The target was a DUF2249 domain-containing protein.

Target sequence: MKSQLPLNETPTQPHAGACGCHSQQAELPTLDARAIVPRLRHAAILGALESLTPGEAMGLIAPHNPVPLLQQIGDKYGDGVEVSYLSEDPWTLKFTRV

Starting nanobody, numbered sequentially along the chain: QWQLVESGGGLVQAGGSLRLSCTASGFTFSEALMGWYRQTAGNEREWVAFILSSSIISYADSVKGRFTISRDNAKNTVYLQMNSLKPEDTAVYYCAADLISDPRPRHWGQGTPVTVSS

Backbone model:
Amino acid sequence: MKSQLPLNETPTQPHAGACGCHSQQAELPTLDARAIVPRLRHAAILGALESLTPGEAMGLIAPHNPVPLLQQIGDKYGDGVEVSYLSEDPWTLKFTRV
Amino acid sequence: QWQLVESGGGLVQAGGSLRLSCTASGFTFSEALMGWYRQTAGNEREWVAFILSSSIISYADSVKGRFTISRDNAKNTVYLQMNSLKPEDTAVYYCAADLISDPRPRHWGQGTPVTVSS
Repeated sequence: MKSQLPLNETPTQPHAGACGCHSQQAELPTLDARAIVPRLRHAAILGALESLTPGEAMGLIAPHNPVPLLQQIGDKYGDGVEVSYLSEDPWTLKFTRV
Repeated sequence: QWQLVESGGGLVQAGGSLRLSCTASGFTFSEALMGWYRQTAGNEREWVAFILSSSIISYADSVKGRFTISRDNAKNTVYLQMNSLKPEDTAVYYCAADLISDPRPRHWGQGTPVTVSS
């Protein structure tokens, strides 16, 4: 039995300490598309993006620059979602609902 | 074969403006995500802006409100209008393209140098 590999990870939030305040604002919920089978990727990503309220953001790690996904986001949201690159190795994007 | 040629760089006083151009060939330009990057000596190349369509445009925080990216698909050209230039904007500016239909590694032009003097 593998008791050290829980299926449901309980993240321990850093308790408020001398420098703990930035940890609550620094965590960007991030979806790793490389771990999603290709046929489900776009639906999973768009579903996650739809769950955000205005002002909220999410990260995405992708195996390639996700140009087809960016087209879908533009078609669905127009300028209601801001996109920026955080890294290109690995490809990491930030989406912000506006 | 992909070809990206940047132009429009030069020397400008702080507060001034420049317009960079990047003309592309060898791929379907209208389907490309076009981007601008910049690099200062001793540093990694920094993303500046990208454009896929009129509704999919994005900017790095450091240039928002001062720089505008646009494209002319009929001329296979992407532009970067740089206003209110600061000495910190001094860099070599590079154009890049990404295509869905061609997974080859990103191709870069040779760059166009921009110097902003105080």

Every structure and effect on binding described here was computed, not measured.

## Design 1: position 106

The first substitution was arginine 106 to tyrosine, in the binder's CDR3, where Arg106 formed a salt bridge with target Glu88. The design ranked worse than the starting nanobody, which remained the reference. No reliable binding pose emerged, plausibly because a neutral ring could not replace the charge pair.

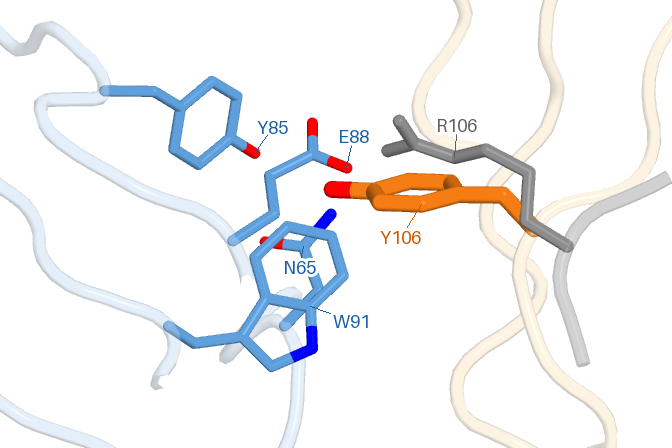
Arginine 106 to tyrosine is overlaid on the reference pose, with the old side chain gray, the new one orange, and target Asn65, Tyr85, Glu88 and Trp91 blue. In every panel, a dashed line is a polar contact in that particular model; the text counts only contacts that most of the models share.

## Design 2: position 33

In CDR1, leucine 33 to tryptophan enlarged a side chain that rested against target Val67. Predicted affinity decreased. The complex could not be modelled with confidence, so the contacts offered no explanation.

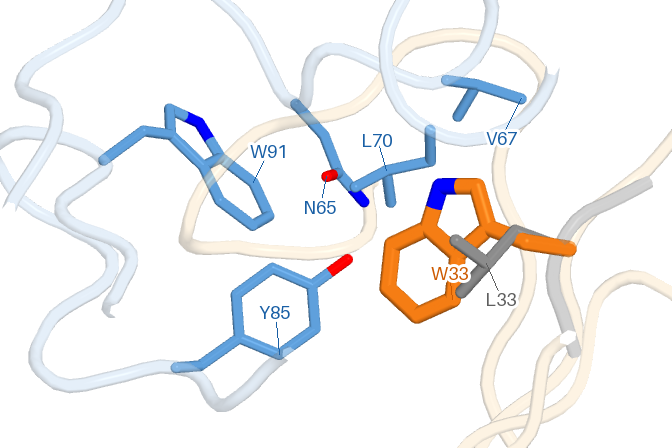
Leucine 33 to tryptophan is overlaid on the reference pose near target Val67 and Tyr85.

## Design 3: position 58

Ser58 in CDR2 hydrogen-bonded to the backbone of target Val83. Changing serine 58 to glutamate was predicted to impair binding and left the pose uncertain. A longer, negative side chain may have fitted poorly beside that backbone and target Glu82.

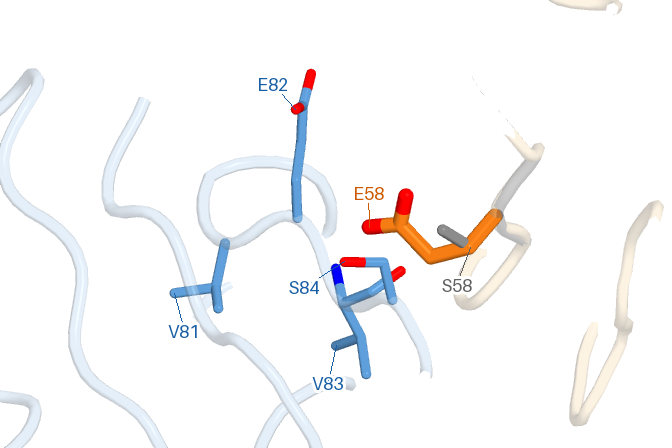
Serine 58 to glutamate is overlaid on the reference pose beside target Glu82 and Val83.

## Design 4: position 100

Isoleucine 100 to leucine reshaped a CDR3 side chain that touched target Pro68. The ranking hardly moved, and the reference was kept. Leu100 reached both Val67 and Pro68 of the target, but binder Lys64 lost its salt bridge to target Glu82, perhaps offsetting the gain.

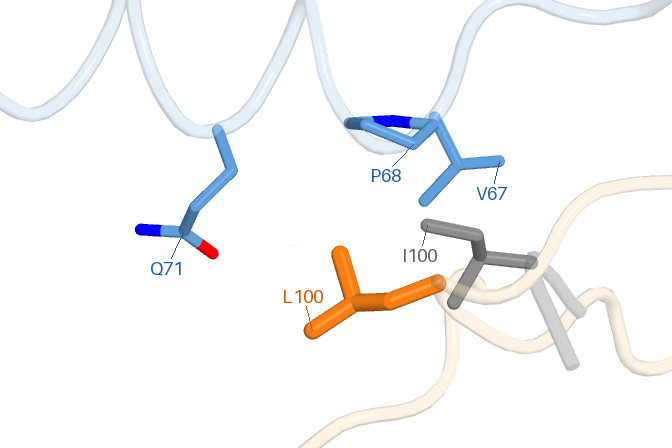
Isoleucine 100 to leucine is shown with target Val67, Pro68 and Gln71.

## Design 5: position 33

Leucine 33 to tyrosine put a phenol ring where the binder met target Val67. This design ranked worse. With no trustworthy pose, it was unclear whether shape or polarity was responsible.

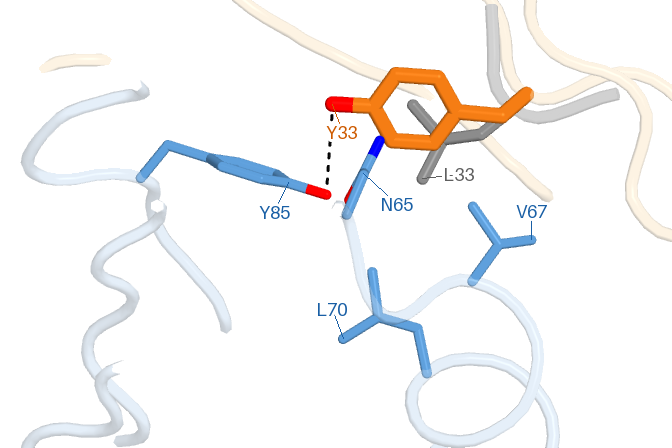
Leucine 33 to tyrosine appears beside target Val67, Leu70 and Tyr85.

## Design 6: position 33

Leucine 33 to lysine brought a positive charge to the same contact with target Val67. The substitution was expected to hurt binding, and the nanobody could not be placed reliably. Burying a charge against a nonpolar surface was a likely cost.

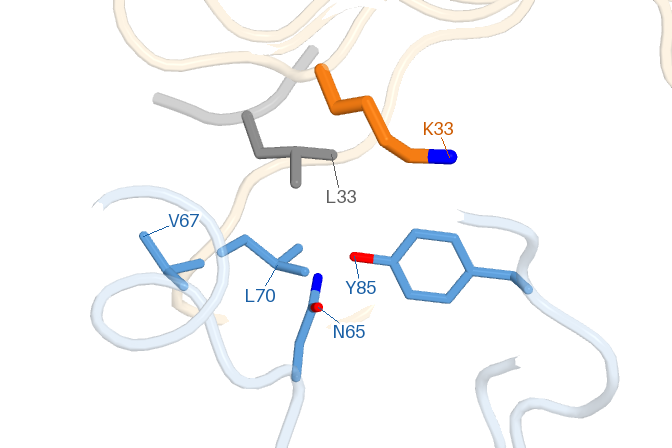
Leucine 33 to lysine appears beside target Val67, Leu70 and Tyr85.

## Design 7: position 56

Ile56 in CDR2 lay against Gln71 and Gly74 on a target helix. Changing isoleucine 56 to histidine left predicted affinity about the same and was not carried forward. His56 kept only the Gly74 contact, while binder Leu52 and Ser55 lost touch with target Val67 and Gly78, respectively. Those contacts apparently contributed little.

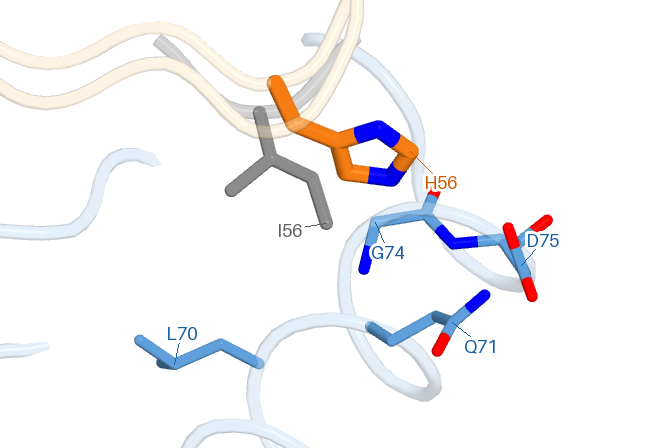
Isoleucine 56 to histidine is shown with target Gln71, Gly74 and Asp75.

## Design 8: position 106

Arginine 106 to glutamate reversed the binder charge paired with target Glu88. Predicted affinity fell, and no dependable pose was found. Repulsion may have contributed, but since tyrosine also ranked worse, losing the salt bridge was the simpler shared explanation.

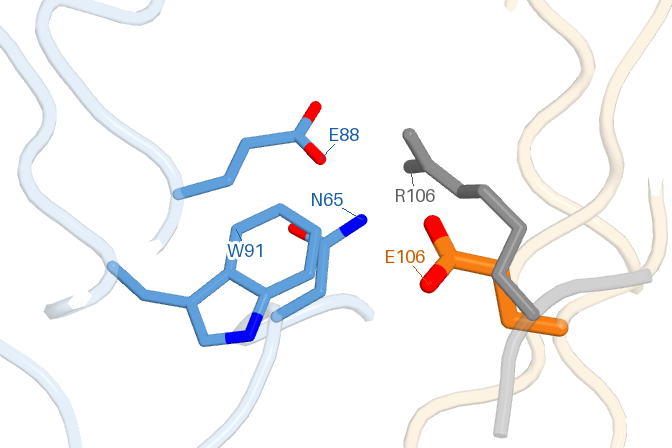
Arginine 106 to glutamate is overlaid on the reference pose near target Glu88 and Trp91.

## Design 9: position 58

Serine 58 to threonine added a methyl group to the residue hydrogen-bonded to the backbone of target Val83. It ranked level with the reference, which stayed in place. Thr58 kept the bond and touched target Tyr85, but binder Trp47, Phe50 and Ile100 lost contact with target Ser84, Val83 and Pro68, respectively. A small hydroxyl side chain seemed acceptable in either form.

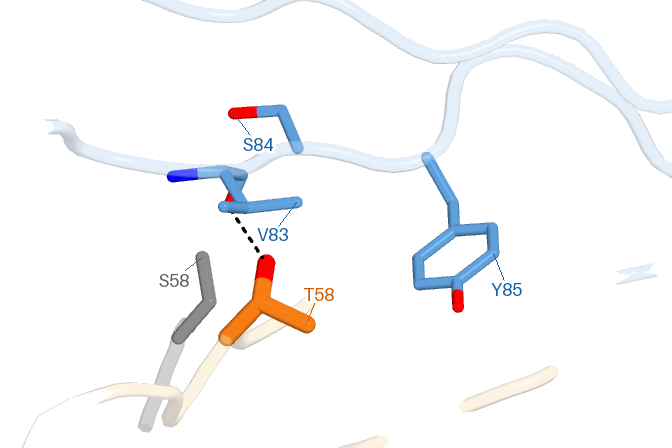
Serine 58 to threonine is shown with target Val83, Ser84 and Tyr85.

## Design 10: positions 98 and 100

This design combined aspartate 98 to tyrosine with isoleucine 100 to tyrosine, both in CDR3. Asp98 had hydrogen-bonded to target Asn65, and Ile100 had touched target Pro68. The pair was predicted to impair binding and gave no convincing pose. Two large rings may have crowded the loop, but neither could be blamed alone.

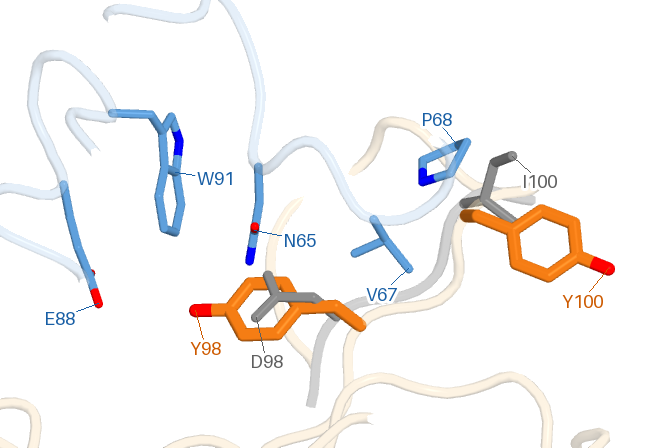
Aspartate 98 to tyrosine and isoleucine 100 to tyrosine appear near target Asn65, Val67 and Pro68.

## Design 11: position 98

Aspartate 98 to glutamine gave target Asn65 a longer, neutral neighbor in place of its acidic hydrogen-bond partner. Predicted affinity increased, and this design became the reference. Gln98 kept the hydrogen bond and also settled against Asn65. Binder Pro103 gained contact with target Val67, while framework Tyr37 stopped packing against target Glu88. The amide probably helped through its extra reach, or because it was easier to bury than a carboxylate.

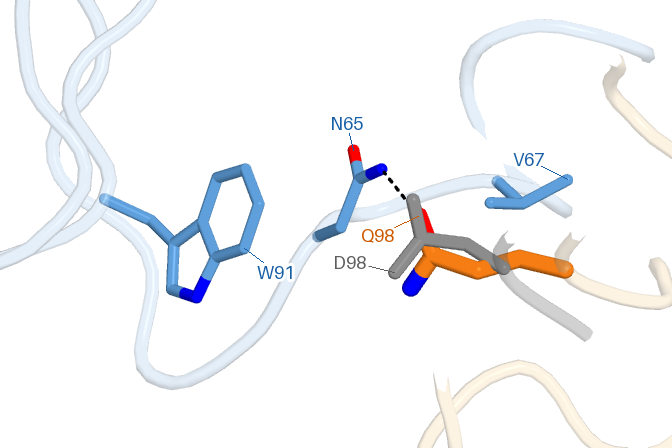
Aspartate 98 to glutamine is shown with target Asn65, Val67 and Trp91.

## Design 12: position 58

Serine 58 to aspartate replaced the binder hydroxyl facing the backbone of target Val83. The design ranked far worse than the new reference, and its pose was unresolved. Both acids had now fared poorly where threonine was tolerated, suggesting that charge mattered more than length.

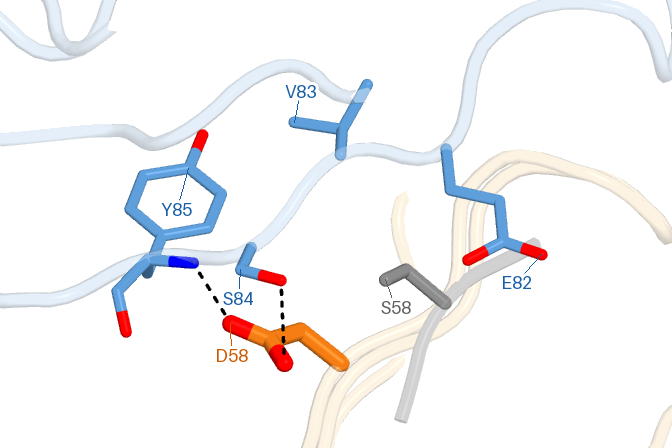
Serine 58 to aspartate appears beside target Glu82, Val83 and Ser84.

## Design 13: position 52

Leu52 in CDR2 sat against Leu70 and Gln71 of the target helix. With leucine 52 to tyrosine, predicted affinity dropped sharply. No pose was reliable, though a long, rigid ring might have lacked room against the helix.

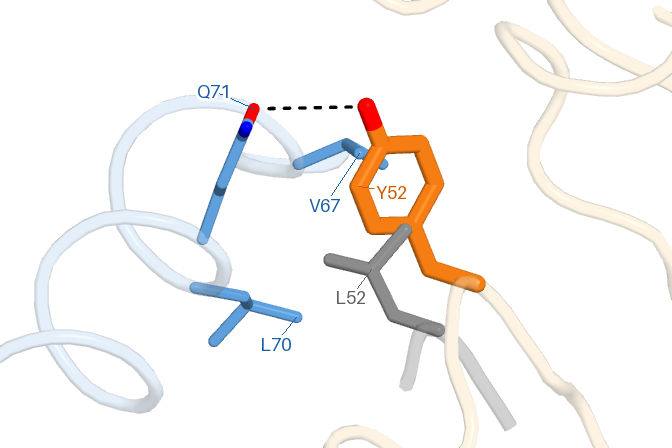
Leucine 52 to tyrosine is shown with target Val67, Leu70 and Gln71.

## Design 14: position 99

Leucine 99 to alanine trimmed a CDR3 residue that only grazed target Val67. Predicted binding was essentially unchanged, so the reference kept leucine. Ala99 made similarly marginal contact, suggesting that the larger side chain added little to the interface.

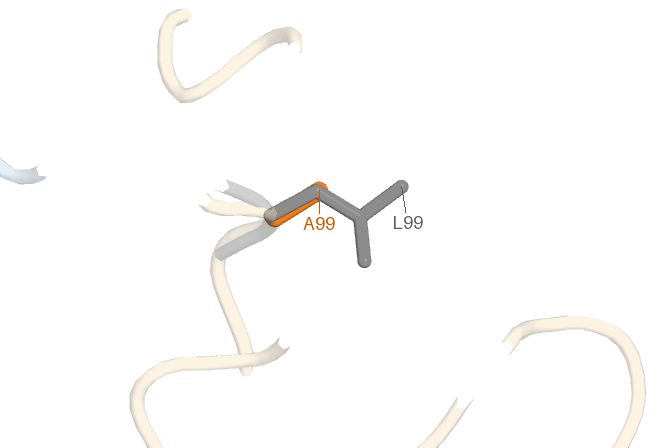
Leucine 99 to alanine is shown with no target residue close enough to draw.

## Design 15: position 33

Leucine 33 to tryptophan, at the contact with target Val67, was now made in a binder carrying Gln98. It ranked far better and became the reference. Trp33 kept Val67 and added both packing and a hydrogen bond with target Tyr85, while binder Tyr37 again lay against target Glu88. The broad indole appeared to bridge the target's helix and strand.

The same substitution had ranked worse in design 2, whose sequence differed only at position 98. Its benefit therefore depended on having glutamine there rather than aspartate, possibly through a change in how CDR3 sat beside it.

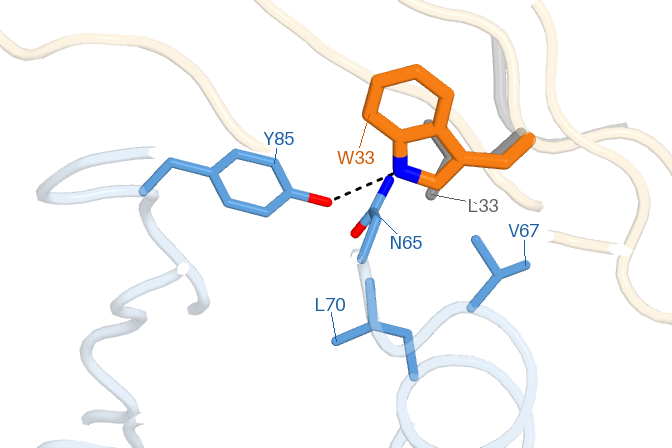
Leucine 33 to tryptophan is shown with target Asn65, Val67, Leu70 and Tyr85.

## Design 16: position 99

Leucine 99 to arginine placed a long, charged side chain where the binder just brushed target Val67. This was expected to hurt binding badly, and no credible pose resulted. So slight a contact did not explain the loss. Since alanine had been tolerated, arginine may have disturbed the loop itself.

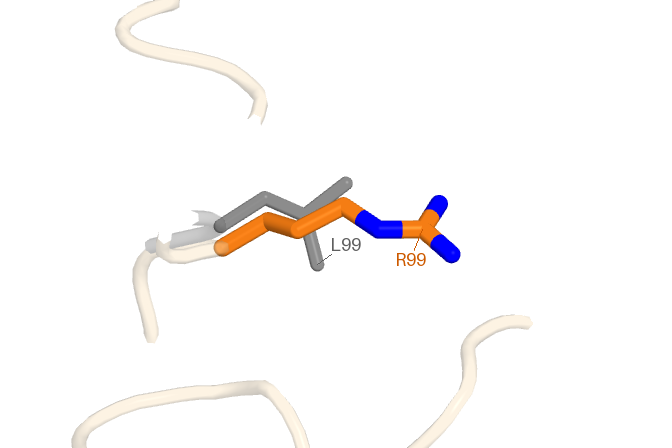
Leucine 99 to arginine is shown with no target residue near enough to include.

## Design 17: positions 33 and 100

Tryptophan 33 to valine was paired with isoleucine 100 to phenylalanine. In the reference, Trp33 engaged target Val67 and Tyr85, and Ile100 touched target Val67, Pro68 and Gln71. Predicted affinity decreased steeply, leaving the pose in doubt. Valine lacked the indole's reach and hydrogen-bond donor, but Phe100 could also have contributed.

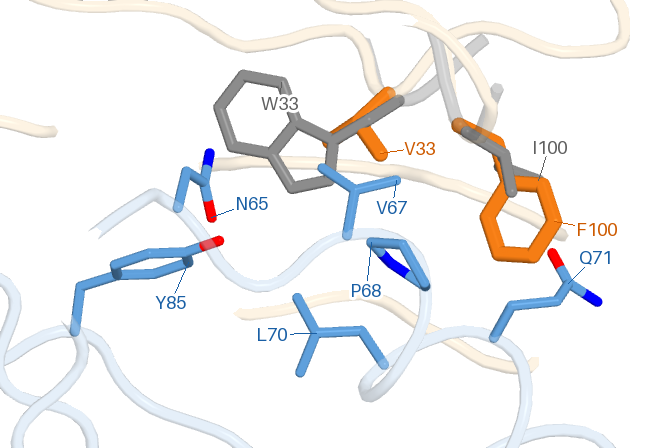
Tryptophan 33 to valine and isoleucine 100 to phenylalanine appear near target Val67, Pro68 and Tyr85.

## Design 18: positions 29 and 50

Phenylalanine 29 to valine in CDR1 came with phenylalanine 50 to tyrosine in CDR2. Phe29 had no consistent target contact, whereas Phe50 lay on target Leu70, Val83 and Tyr85. The pair was predicted to improve binding, and both substitutions entered the reference.

Tyr50 kept the same partners, and Val29 likewise made no lasting contact. Binder Arg104 gained a hydrogen bond to target His64, while binder Ser58 lost its bond to the target's Val83 backbone. A small shift in seating might have explained the gain, but neither substitution was tested alone.

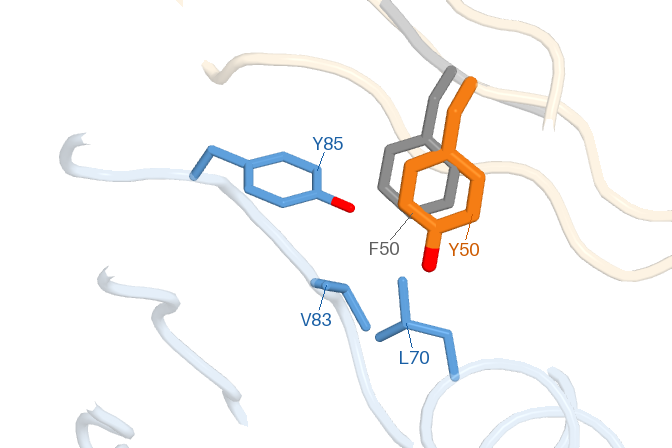
Phenylalanine 50 to tyrosine is shown with target Leu70, Val83 and Tyr85.

## Design 19: positions 33 and 98

Tryptophan 33 to methionine and glutamine 98 to threonine replaced the binder's hydrogen-bond partners for target Tyr85 and Asn65. The design ranked far worse. Both new residues touched only target Val67, and binder Ser58 and Arg104 lost their interactions with target Val83 and His64, respectively. Nonpolar contact with Val67 apparently could not replace the lost bonds and packing, though each substitution's share was unknown.

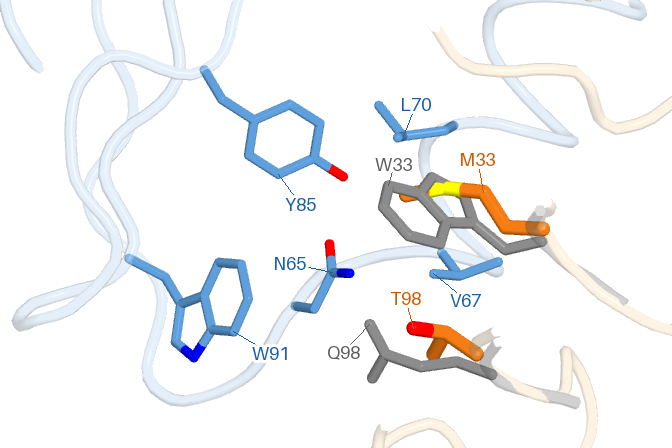
Tryptophan 33 to methionine and glutamine 98 to threonine appear near target Asn65, Val67 and Tyr85.

## What the predictions favored

Design 18 was the best overall and ranked far better than the start, with a confidently modelled interface. It carried Val29, Trp33, Tyr50 and Gln98.

Final sequence: QWQLVESGGGLVQAGGSLRLSCTASGFTVSEAWMGWYRQTAGNEREWVAYILSSSIISYADSVKGRFTISRDNAKNTVYLQMNSLKPEDTAVYYCAAQLISDPRPRHWGQGTPVTVSS

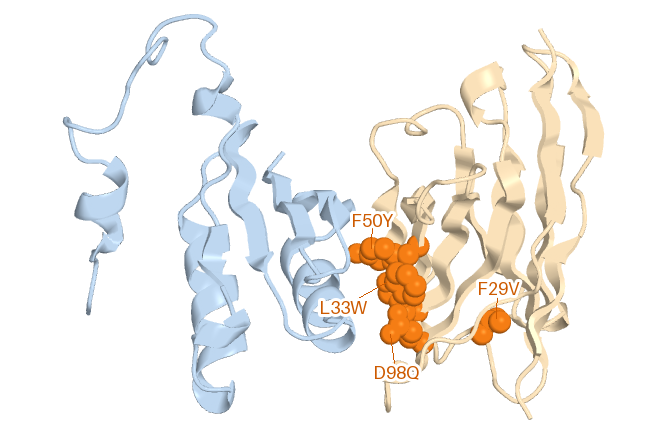
The final complex is shown with the target pale blue, the binder pale orange and the substituted side chains as orange spheres.

The predictions favored a binder covering the target's nonpolar patch of Val67, Leu70, Val83 and Tyr85. That meant tryptophan at 33, an aromatic ring at 50, and aliphatic side chains at 52 and 100, with framework Trp47 alongside. Trp33 was favored in combination with Gln98, a neutral amide bonded to target Asn65.

Around that patch, the models favored a positive charge at binder position 106 opposite target Glu88. Binder Tyr37, Lys64 and Arg104 made further polar contacts with target Glu88, Glu82 and His64, respectively, though none was varied.

Histidine at binder position 56, threonine at 58, alanine at 99 and leucine at 100 were tolerated without gain. The predictions argued against acids at 58, tyrosine at 52, arginine at 99 and giving up Arg106. Lysine and tyrosine at 33 also ranked worse, but were tried only with Asp98, a background in which tryptophan ranked worse too.